User: The target is a gas vesicle protein from Streptomyces.

Target sequence: MPDVRGVDGAPLRLVTQGSLAAVTASLPADEFGAGGLEEWLKDLDQLERLARSHNEVVDALHARTTVLPMRLATVYLDDARLSRVLRERAEGFGQLLDRLDGQVEMGVKVYATPAARTPAATSARGAEPQDTAEGESPGRAYLRRRQAHRRHSRDVHRTAGEVAARLPRTAAPLVRARAVHRPQQGELAPRIGENVANEAYLVARSDVMGFRGTLEGMADGAPGVHVEVTGPWAPYSFADGTSADGGATQGAPDD

Starting minibinder: MEEELNWADLQELLKRGELGKKEWKILQKQVLKQIKENSDDDDDKKPISLAIIVNKKKIIIIK

Folding the sequences together gives this model.
């Protein structure tokens, strides 16, 4: 067993059934009170501890073997219920594990980060206030510079979209599966720029370096466009029924 | 809800230390919804196992 622990330090246990096993840790039910697990998880600190603990255990196991990481709060009443699920779902779980064997998840994000000014317009220190065309008023020069910034921004975003559209084609010879997620926008937006693509790929461990090099190079020669490759991760995007064979997870399932 | 935090994004944000109260609240809504959808029997009265599955040949992780 790995040297990681469940919530509140609970020891990890095995529940076995046939060729499958579940690594489990009991939740501290005596702390739930009358409101049960739902009330216990209304405390954001408890939720954070649960999420971090789950992720740490999955990562530790994934470093050693093939794992099927489940969604947070997939819980079972007792070991007998868990054992029954393993038995009833044995063929499906076996197929998922076979698909994940030797694989890691790689994240790929495409960002548009336009410059605050066009590089040609800012190449000299005094050019900004004196970058006025002959006979042009200062107010007209300001409007011209503002329009140039907007054109640059649109060009960067268009190019980022073109790079993103090439992702599946470029990745196809290197990957076993693809999952598309919603771009990180709104409250989840990253600081580095506008995220225009957020995708996950199932990649053989031996291909990680080649995958990373190929995908990171897709934006070479495209100023303001960045491709970020993350991982290797446990294959969360490929672990549930919505991401099984050929049914890659789409970005935003309905509520 | 319109905003959802998938595990791929969550694990990236965890590694970068970029999770704040807003992200945790989004995850909380998701988790509570999943628990409510899965609570149709007497299971709510018993200890609930956060399961991570290990097999020497094949491994299933159950949270």
């Amino acid at each position: 067993m790995p040297d990681v622990r469940g919530v509140d330090g609970a020891p990890l246990r095995l529940v076995t059934q046939g060729s499958l096993a579940a690594v489990t840790a009991s939740l501290p039910a005596d702390e739930f009170g009358a409101g049960g697990l739902e009330e216990w998880l209304k405390d954001l600190d408890q939720l954070e501890r649960l999420a971090r603990s789950h992720n740490e255990v999955v990562d530790a196991l994934h470093a050693r073997t093939t794992v099927l990481p489940m969604r947070l709060a997939t819980v079972y009443l007792d070991d007998a219920r868990l054992s029954r699920v393993l038995r009833e779902r044995a063929e499906g779980f076996g197929q998922l594990l076979d698909r994940l064997d030797g694989q890691v998840e790689m994240g790929v994000k495409v960002y548009a980060t336009p410059a605050a000014r066009t590089p040609a317009a800012t190449s000299a220190r005094g050019a900004e206030p004196q970058d006025t065309a002959e006979g042009e008023s200062p107010g007209r020069a300001y409007l011209r510079r503002r329009q140039a910034h907007r054109r640059h921004s649109r060009d960067v975003h268009r190019t980022a979209g073109e790079v993103a559209a090439r992702l599946p084609r470029t990745a196809a010879p290197l990957v076993r599966a693809r999952a598309v997620h919603r771009p990180q926008q709104g409250e989840l937006a990253p600081r580095i720029g506008e995220n225009v693509a957020n995708e996950a790929y199932l990649v053989a461990r031996s291909d990680v370096m080649g995958f990373r090099g190929t995908l990171e190079g897709m934006a070479d020669g495209a100023p303001g466009v960045h491709v970020e490759v993350t991982g290797p991760w446990a294959p969360y995007s490929f672990a549930d029924g919505t991401s099984a064979d050929g049914g890659a997870t789409q970005g935003a399932p309905d509520d | 809800m319109e905003e959802e935090l998938n595990w791929a994004d969550l694990q990236e944000l965890l590694k970068r230390g970029e999770l704040g109260k807003k992200e945790w609240k989004i995850l909380q809504k998701q988790v509570l919804k999943q628990i409510k959808e899965n609570s149709d029997d007497d299971d709510d009265k018993k200890p609930i196992s956060l399961a991570i599955i290990v097999n020497k040949k094949k491994i299933i992780i159950i949270k």

Model: All structures and effects on binding here are computed rather than measured, and reflect how a structure prediction model judges the interface.

User: What does isoleucine in place of the binder's Val54 do?

Model: Computed binding stays level. This strand residue keeps its backbone hydrogen bond to target Ala21 and extends its packing from Val23 to Ala21 and Val67, with no evident benefit. The starting design stays.

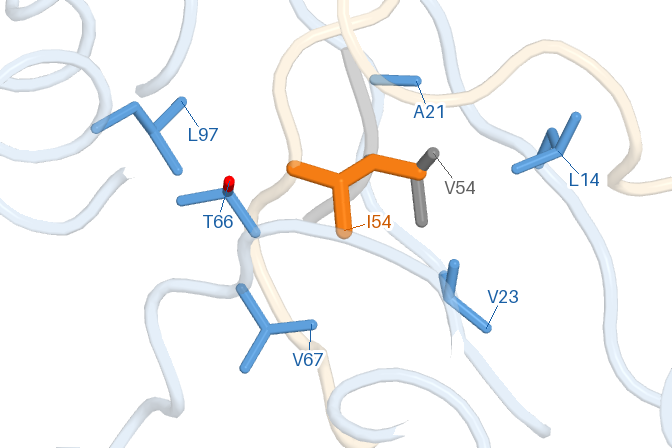
Isoleucine (orange) in place of Val54 (gray, overlaid on the new pose), with target Ala21, Val23 and Val67 in blue. Only one of the repeated predictions is pictured each time, with dashes for its possible hydrogen bonds; the discussion ignores those that don't recur across predictions.

User: And leucine in place of Glu4?

Model: The mutant is predicted to bind about as well. In this loop, glutamate only grazes target Arg182 and Leu188, while leucine rests against Arg182. Glu4 is retained.

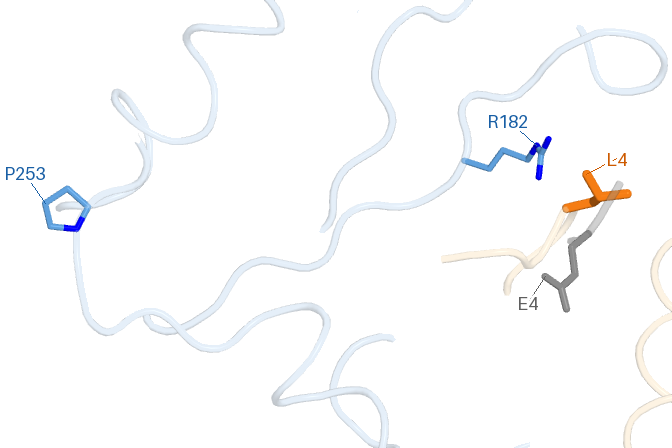
Leucine in place of Glu4, with target Arg182 and Pro253.

User: Valine in place of Lys63?

Model: The prediction hardly moves. Neither residue makes lasting contact with the target from the binder's C-terminus, and lysine stays.

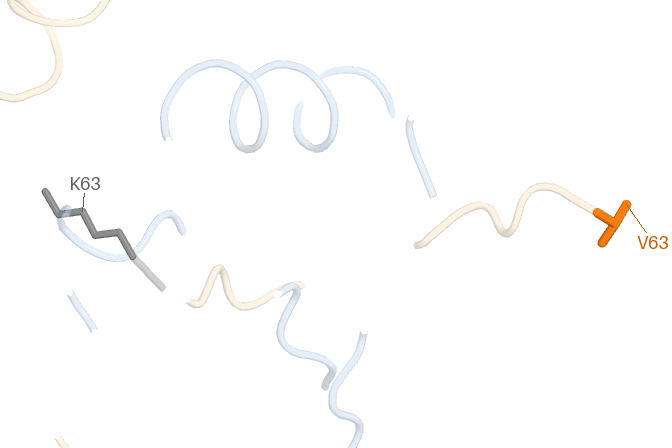
Valine in place of Lys63, with no target residue nearby.

User: What about aspartate in place of Glu12, glutamine in place of Arg16, and glutamate in place of both Lys36 and Lys63?

Model: Together they leave computed binding about the same, and none is kept. In the first helix, the shorter Asp12 still touches target Trp233, but loses the salt bridge to Lys109 and the hydrogen bond to Thr230, and sits near the like-charged Glu228. Gln16 gives up the salt bridge to target Glu228, while positions 36 and 63 at most brush the target. Binder Glu3 gains a hydrogen bond to target Gly186, but it is unclear why the losses cost so little.

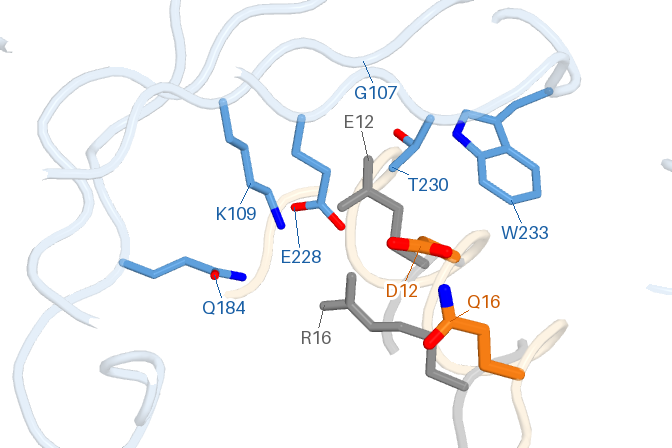
Aspartate in place of Glu12 and glutamine in place of Arg16, with target Lys109, Glu228, Thr230 and Trp233.

User: Leucine in place of Lys63?

Model: Predicted binding is essentially unchanged. The terminus still has no stable contact, though binder Trp7 loses its packing against target Ala51 and His54. Lysine remains.

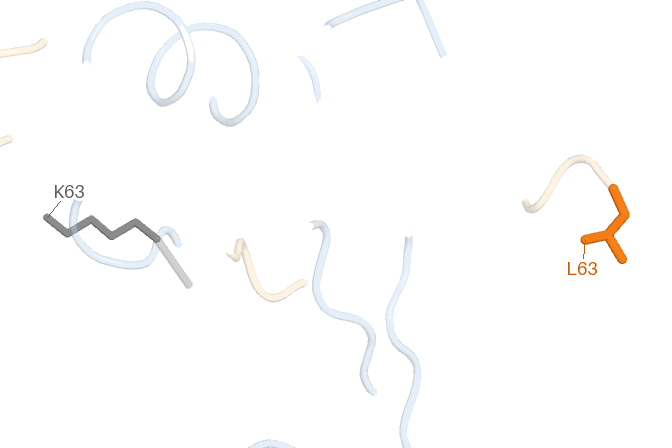
Leucine in place of Lys63, with no target residue close enough to show.

User: Phenylalanine in place of Ile48?

Model: It comes out even in the prediction. This loop residue keeps its backbone bond to target Leu27 and its packing with Leu37 and Val75, while the ring trades packing against Leu27 for Phe32 and Leu77. Either hydrophobic shape seems acceptable, and Ile48 stays.

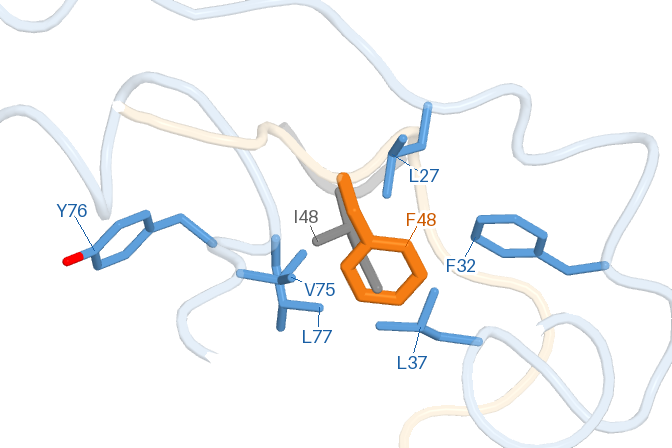
Phenylalanine in place of Ile48, with target Phe32, Leu37, Val75 and Leu77.

User: Valine in place of Ile60?

Model: Computed binding holds steady, so isoleucine stays. Neither loop residue engages the target consistently. Elsewhere, binder Arg16 loses its salt bridge to target Glu228, again without apparent cost.

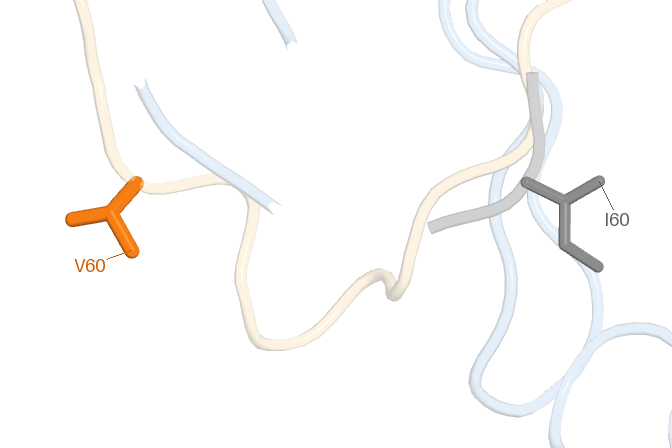
Valine in place of Ile60, with no target residue nearby.

User: Arginine in place of Lys58?

Model: The mutant is a comparable predicted binder and is not kept. Lysine skims target Thr66 from a loop, whereas Arg58 hydrogen-bonds to Thr65 and Thr66 and forms a salt bridge with Asp101. Such polar contacts may do little more than replace bonds to water.

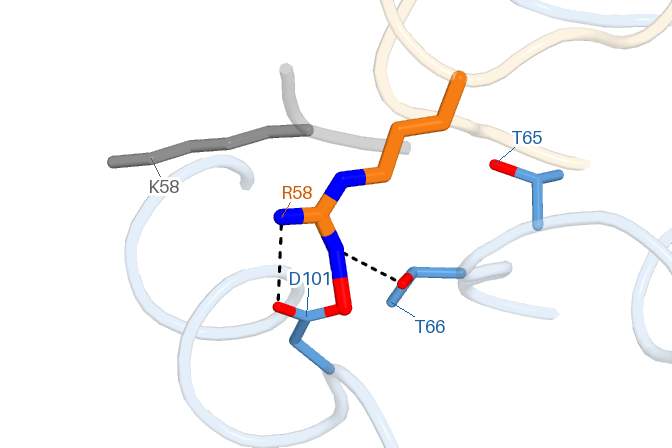
Arginine in place of Lys58, with target Thr65, Thr66 and Asp101.

User: Serine in place of Pro47?

Model: The predicted effect is neutral. Proline lies against target Ala29, while serine, which has the backbone NH that proline lacks, pairs with the backbone of target Leu77. The loop keeps its proline.

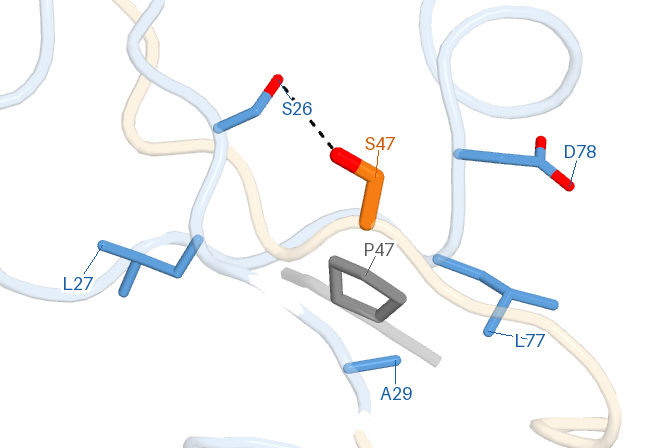
Serine in place of Pro47, with target Ala29 and Leu77.

User: What about tyrosine in place of Glu4, asparagine in place of Leu27, phenylalanine in place of Lys46 and arginine in place of Ala51?

Model: Computed binding is much the same. In the loops, Tyr4 meets target Pro253, and Phe46 covers target Val75, Tyr76 and Leu77. In the second helix, the polar Asn27 keeps target Leu47 but loses Leu72. On the strand, Arg51 leaves target Leu82 for Ser53, His54 and Val57, and pairs with the backbone of Val23 and Met70. Gains and losses may cancel. The start remains the best design so far.

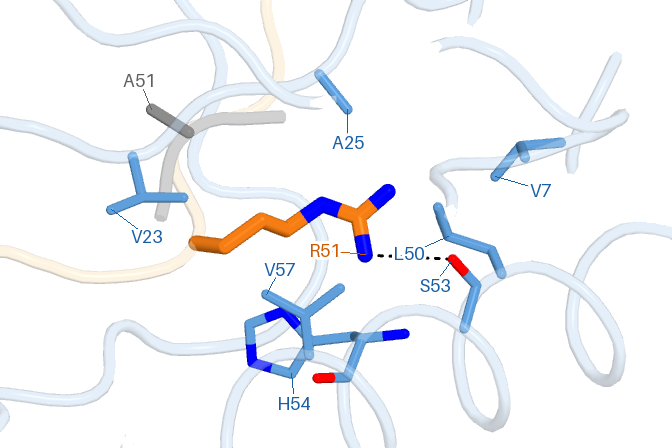
Arginine in place of Ala51, with target Val23, Ser53, His54 and Val57.

User: Alanine in place of Ile53?

Model: Computed binding goes up, making this the best design so far. Isoleucine leans on target Leu86, while alanine instead forms a backbone hydrogen bond with Val23. The neighbors adjust: binder Ile48 gains a backbone bond to target Leu77, binder Pro47 and Ser49 settle against target Val75 and Tyr76, and binder Val54 loses its bond to target Ala21. The smaller side chain probably lets the strand seat itself better between the target's strands.

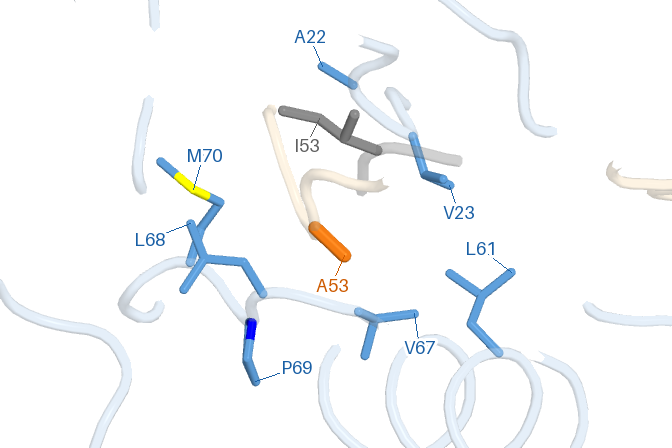
Alanine in place of Ile53, with target Ala22, Val23, Leu68 and Met70.

User: On that design, valine in place of Ile35?

Model: Predicted binding is about equal. Both side chains reach target Leu37 from the second helix, so the extra carbon seems dispensable. Ile35 stays.

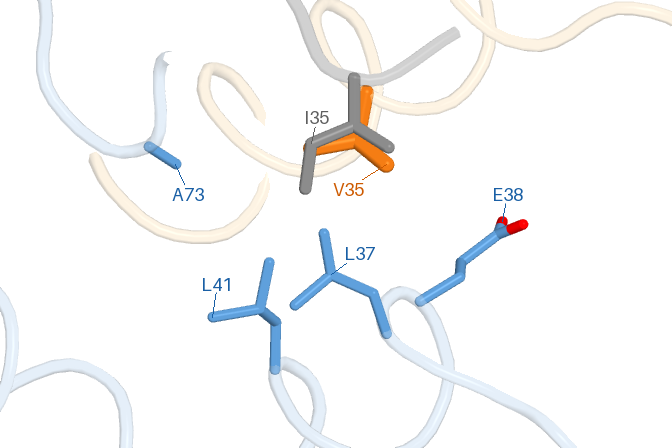
Valine in place of Ile35, with target Leu37, Glu38 and Leu41.

User: And lysine in place of Glu3, isoleucine in place of Gln34, serine in place of Ala51 and glycine in place of Ala53?

Model: This mutant is a poorer predicted binder and is dropped. Lys3 loses the loop's hydrogen bond to target Glu187. Ile34 still touches target Arg71, but its nonpolar side chain cannot reproduce glutamine's bonds to the backbone of Leu72 and Ala73. Ser51 and Gly53 keep their strand pairing, though Ser51 loses target Leu82 and glycine may loosen the strand. No single substitution can be blamed.

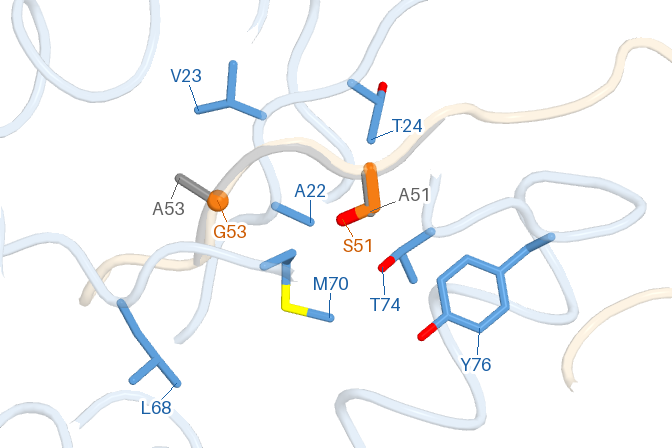
Serine in place of Ala51 and glycine in place of Ala53, with target Val23, Thr74 and Tyr76.

User: What about arginine in place of Trp7, lysine in place of Arg16, arginine in place of Gln34 and lysine in place of Asp43?

Model: The set is predicted to boost binding, and all four are carried forward. In the first helix, Trp7 lies against target His54, Leu72 and Tyr236. Arg7 keeps Tyr236 and hydrogen-bonds to the backbone of target Pro69 and Met70, whose carbonyls suit its donor groups. Lys16 preserves the salt bridge to target Glu228, Arg34 keeps the bond to target Leu72 but not Ala73, and position 43 stays free. Both new arginines sit near target Arg71 despite the like charge. Arg7's bonds are a plausible cause, but its effect is not isolated.

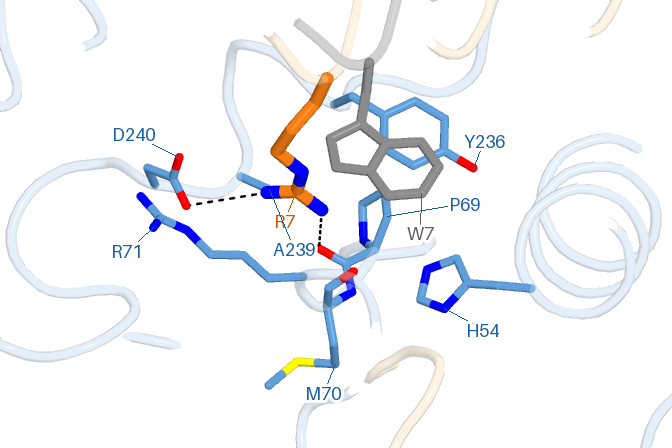
Arginine in place of Trp7, with target Pro69, Met70, Arg71 and Tyr236.

User: Glutamate in place of Lys25, tyrosine in place of Ile35, methionine in place of Lys36 and glutamate in place of Val54?

Model: Computed binding goes down sharply, and none is kept. In the best design so far, Val54 pairs with the backbone of target Leu68 and nestles among Leu68, Met70 and Leu86. Glu54 loses all of this, merely grazing target Leu20, and the binder shifts position. In the second helix, Glu25 still touches target Leu44, Tyr35 adds target Leu41 and Ala73, and Met36 rests on target Glu38. A charge at a hydrophobic site is the likeliest cause, although the other substitutions may contribute.

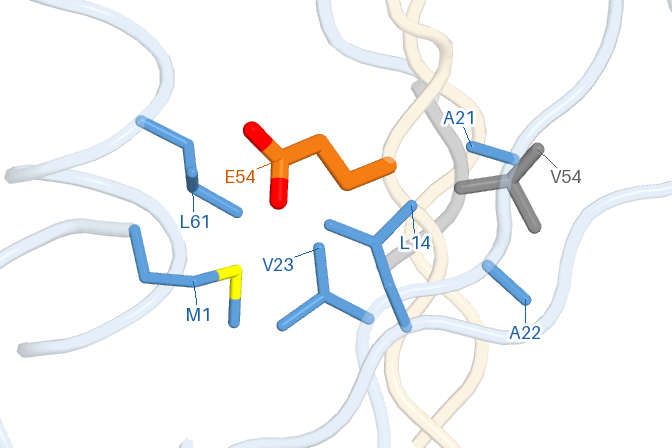
Glutamate in place of Val54, with target Ala21, Ala22 and Val23.

User: Isoleucine in place of Ser49?

Model: It comes out behind in the prediction, so serine stays. Both strand residues pair with the backbone of target Tyr76, but serine also hydrogen-bonds to the side chain and backbone of Asp79. Isoleucine loses those bonds while touching target Thr24 and Asp78, and binder Ile48 loses its bond to target Leu77. A small hydroxyl side chain appears to suit this acidic spot.

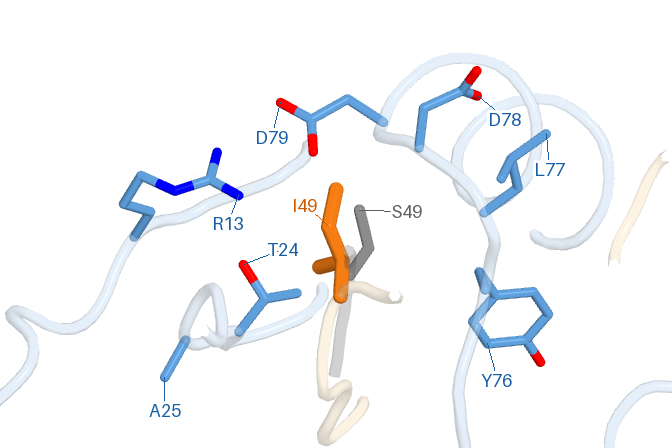
Isoleucine in place of Ser49, with target Thr24, Tyr76, Asp78 and Asp79.

User: Phenylalanine in place of Ala53?

Model: The mutant is predicted to bind worse, and alanine stays. The ring reaches target Ala22, Met70, Leu82, Leu86 and Phe93, but the backbone bond moves from Val23 to Leu68, and binder Ile48 and Ser49 lose contacts along target Tyr76 to Asp78. As with isoleucine here, bulk seems to cost more in strand fit than it returns in packing.

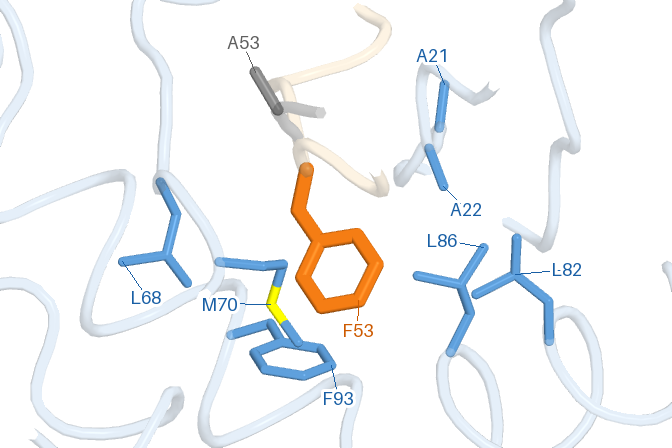
Phenylalanine in place of Ala53, with target Met70, Leu82, Leu86 and Phe93.

User: Which design is best overall, and what does this target want?

Model: The best has alanine in place of Ile53, arginine in place of both Trp7 and Gln34, and lysine in place of both Arg16 and Asp43. It is predicted to bind far better than the start, with a confidently modelled interface.

Final sequence: MEEELNRADLQELLKKGELGKKEWKILQKQVLKRIKENSDDDKDKKPISLAIAVNKKKIIIIK

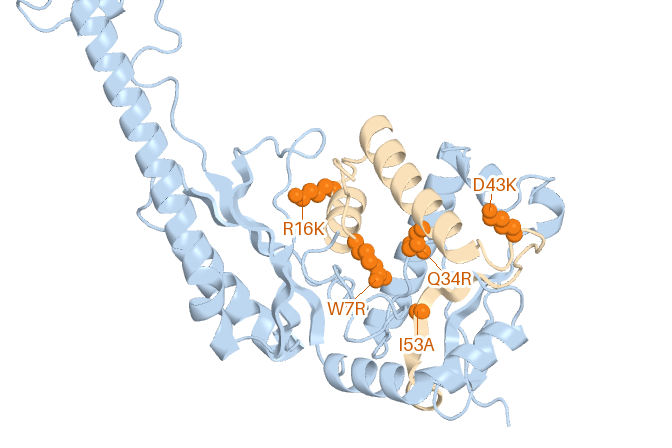
The final complex, with the target pale blue, the binder pale orange and the substituted side chains as orange spheres.

The predictions favor a binder whose residues 48 to 55 pair backbone to backbone with target Ala21 to Leu27 and Leu68 to Leu77. Along that stretch they favor a small hydrogen-bonding serine at 49 and alanine at 53. Combined substitutions also suggest a hydrophobic residue at 54.

In the helices, the favored design has hydrogen-bond donors at 7 and 34 facing the target's backbone from Pro69 to Leu72, and nonpolar Trp24, Leu27 and Ile35 against target Leu47, Leu72 and Leu37. Binder Asp9 and Glu12 form salt bridges with target Lys109, and binder Lys16 with target Glu228, though those from 12 and 16 appear dispensable in the starting design.

The predictions disfavor bulk at 53, isoleucine at 49 and probably a negative charge at 54, while glycine at 53 remains suspect. Extra loop contacts and substitutions at the C-terminus bring no clear computed gain.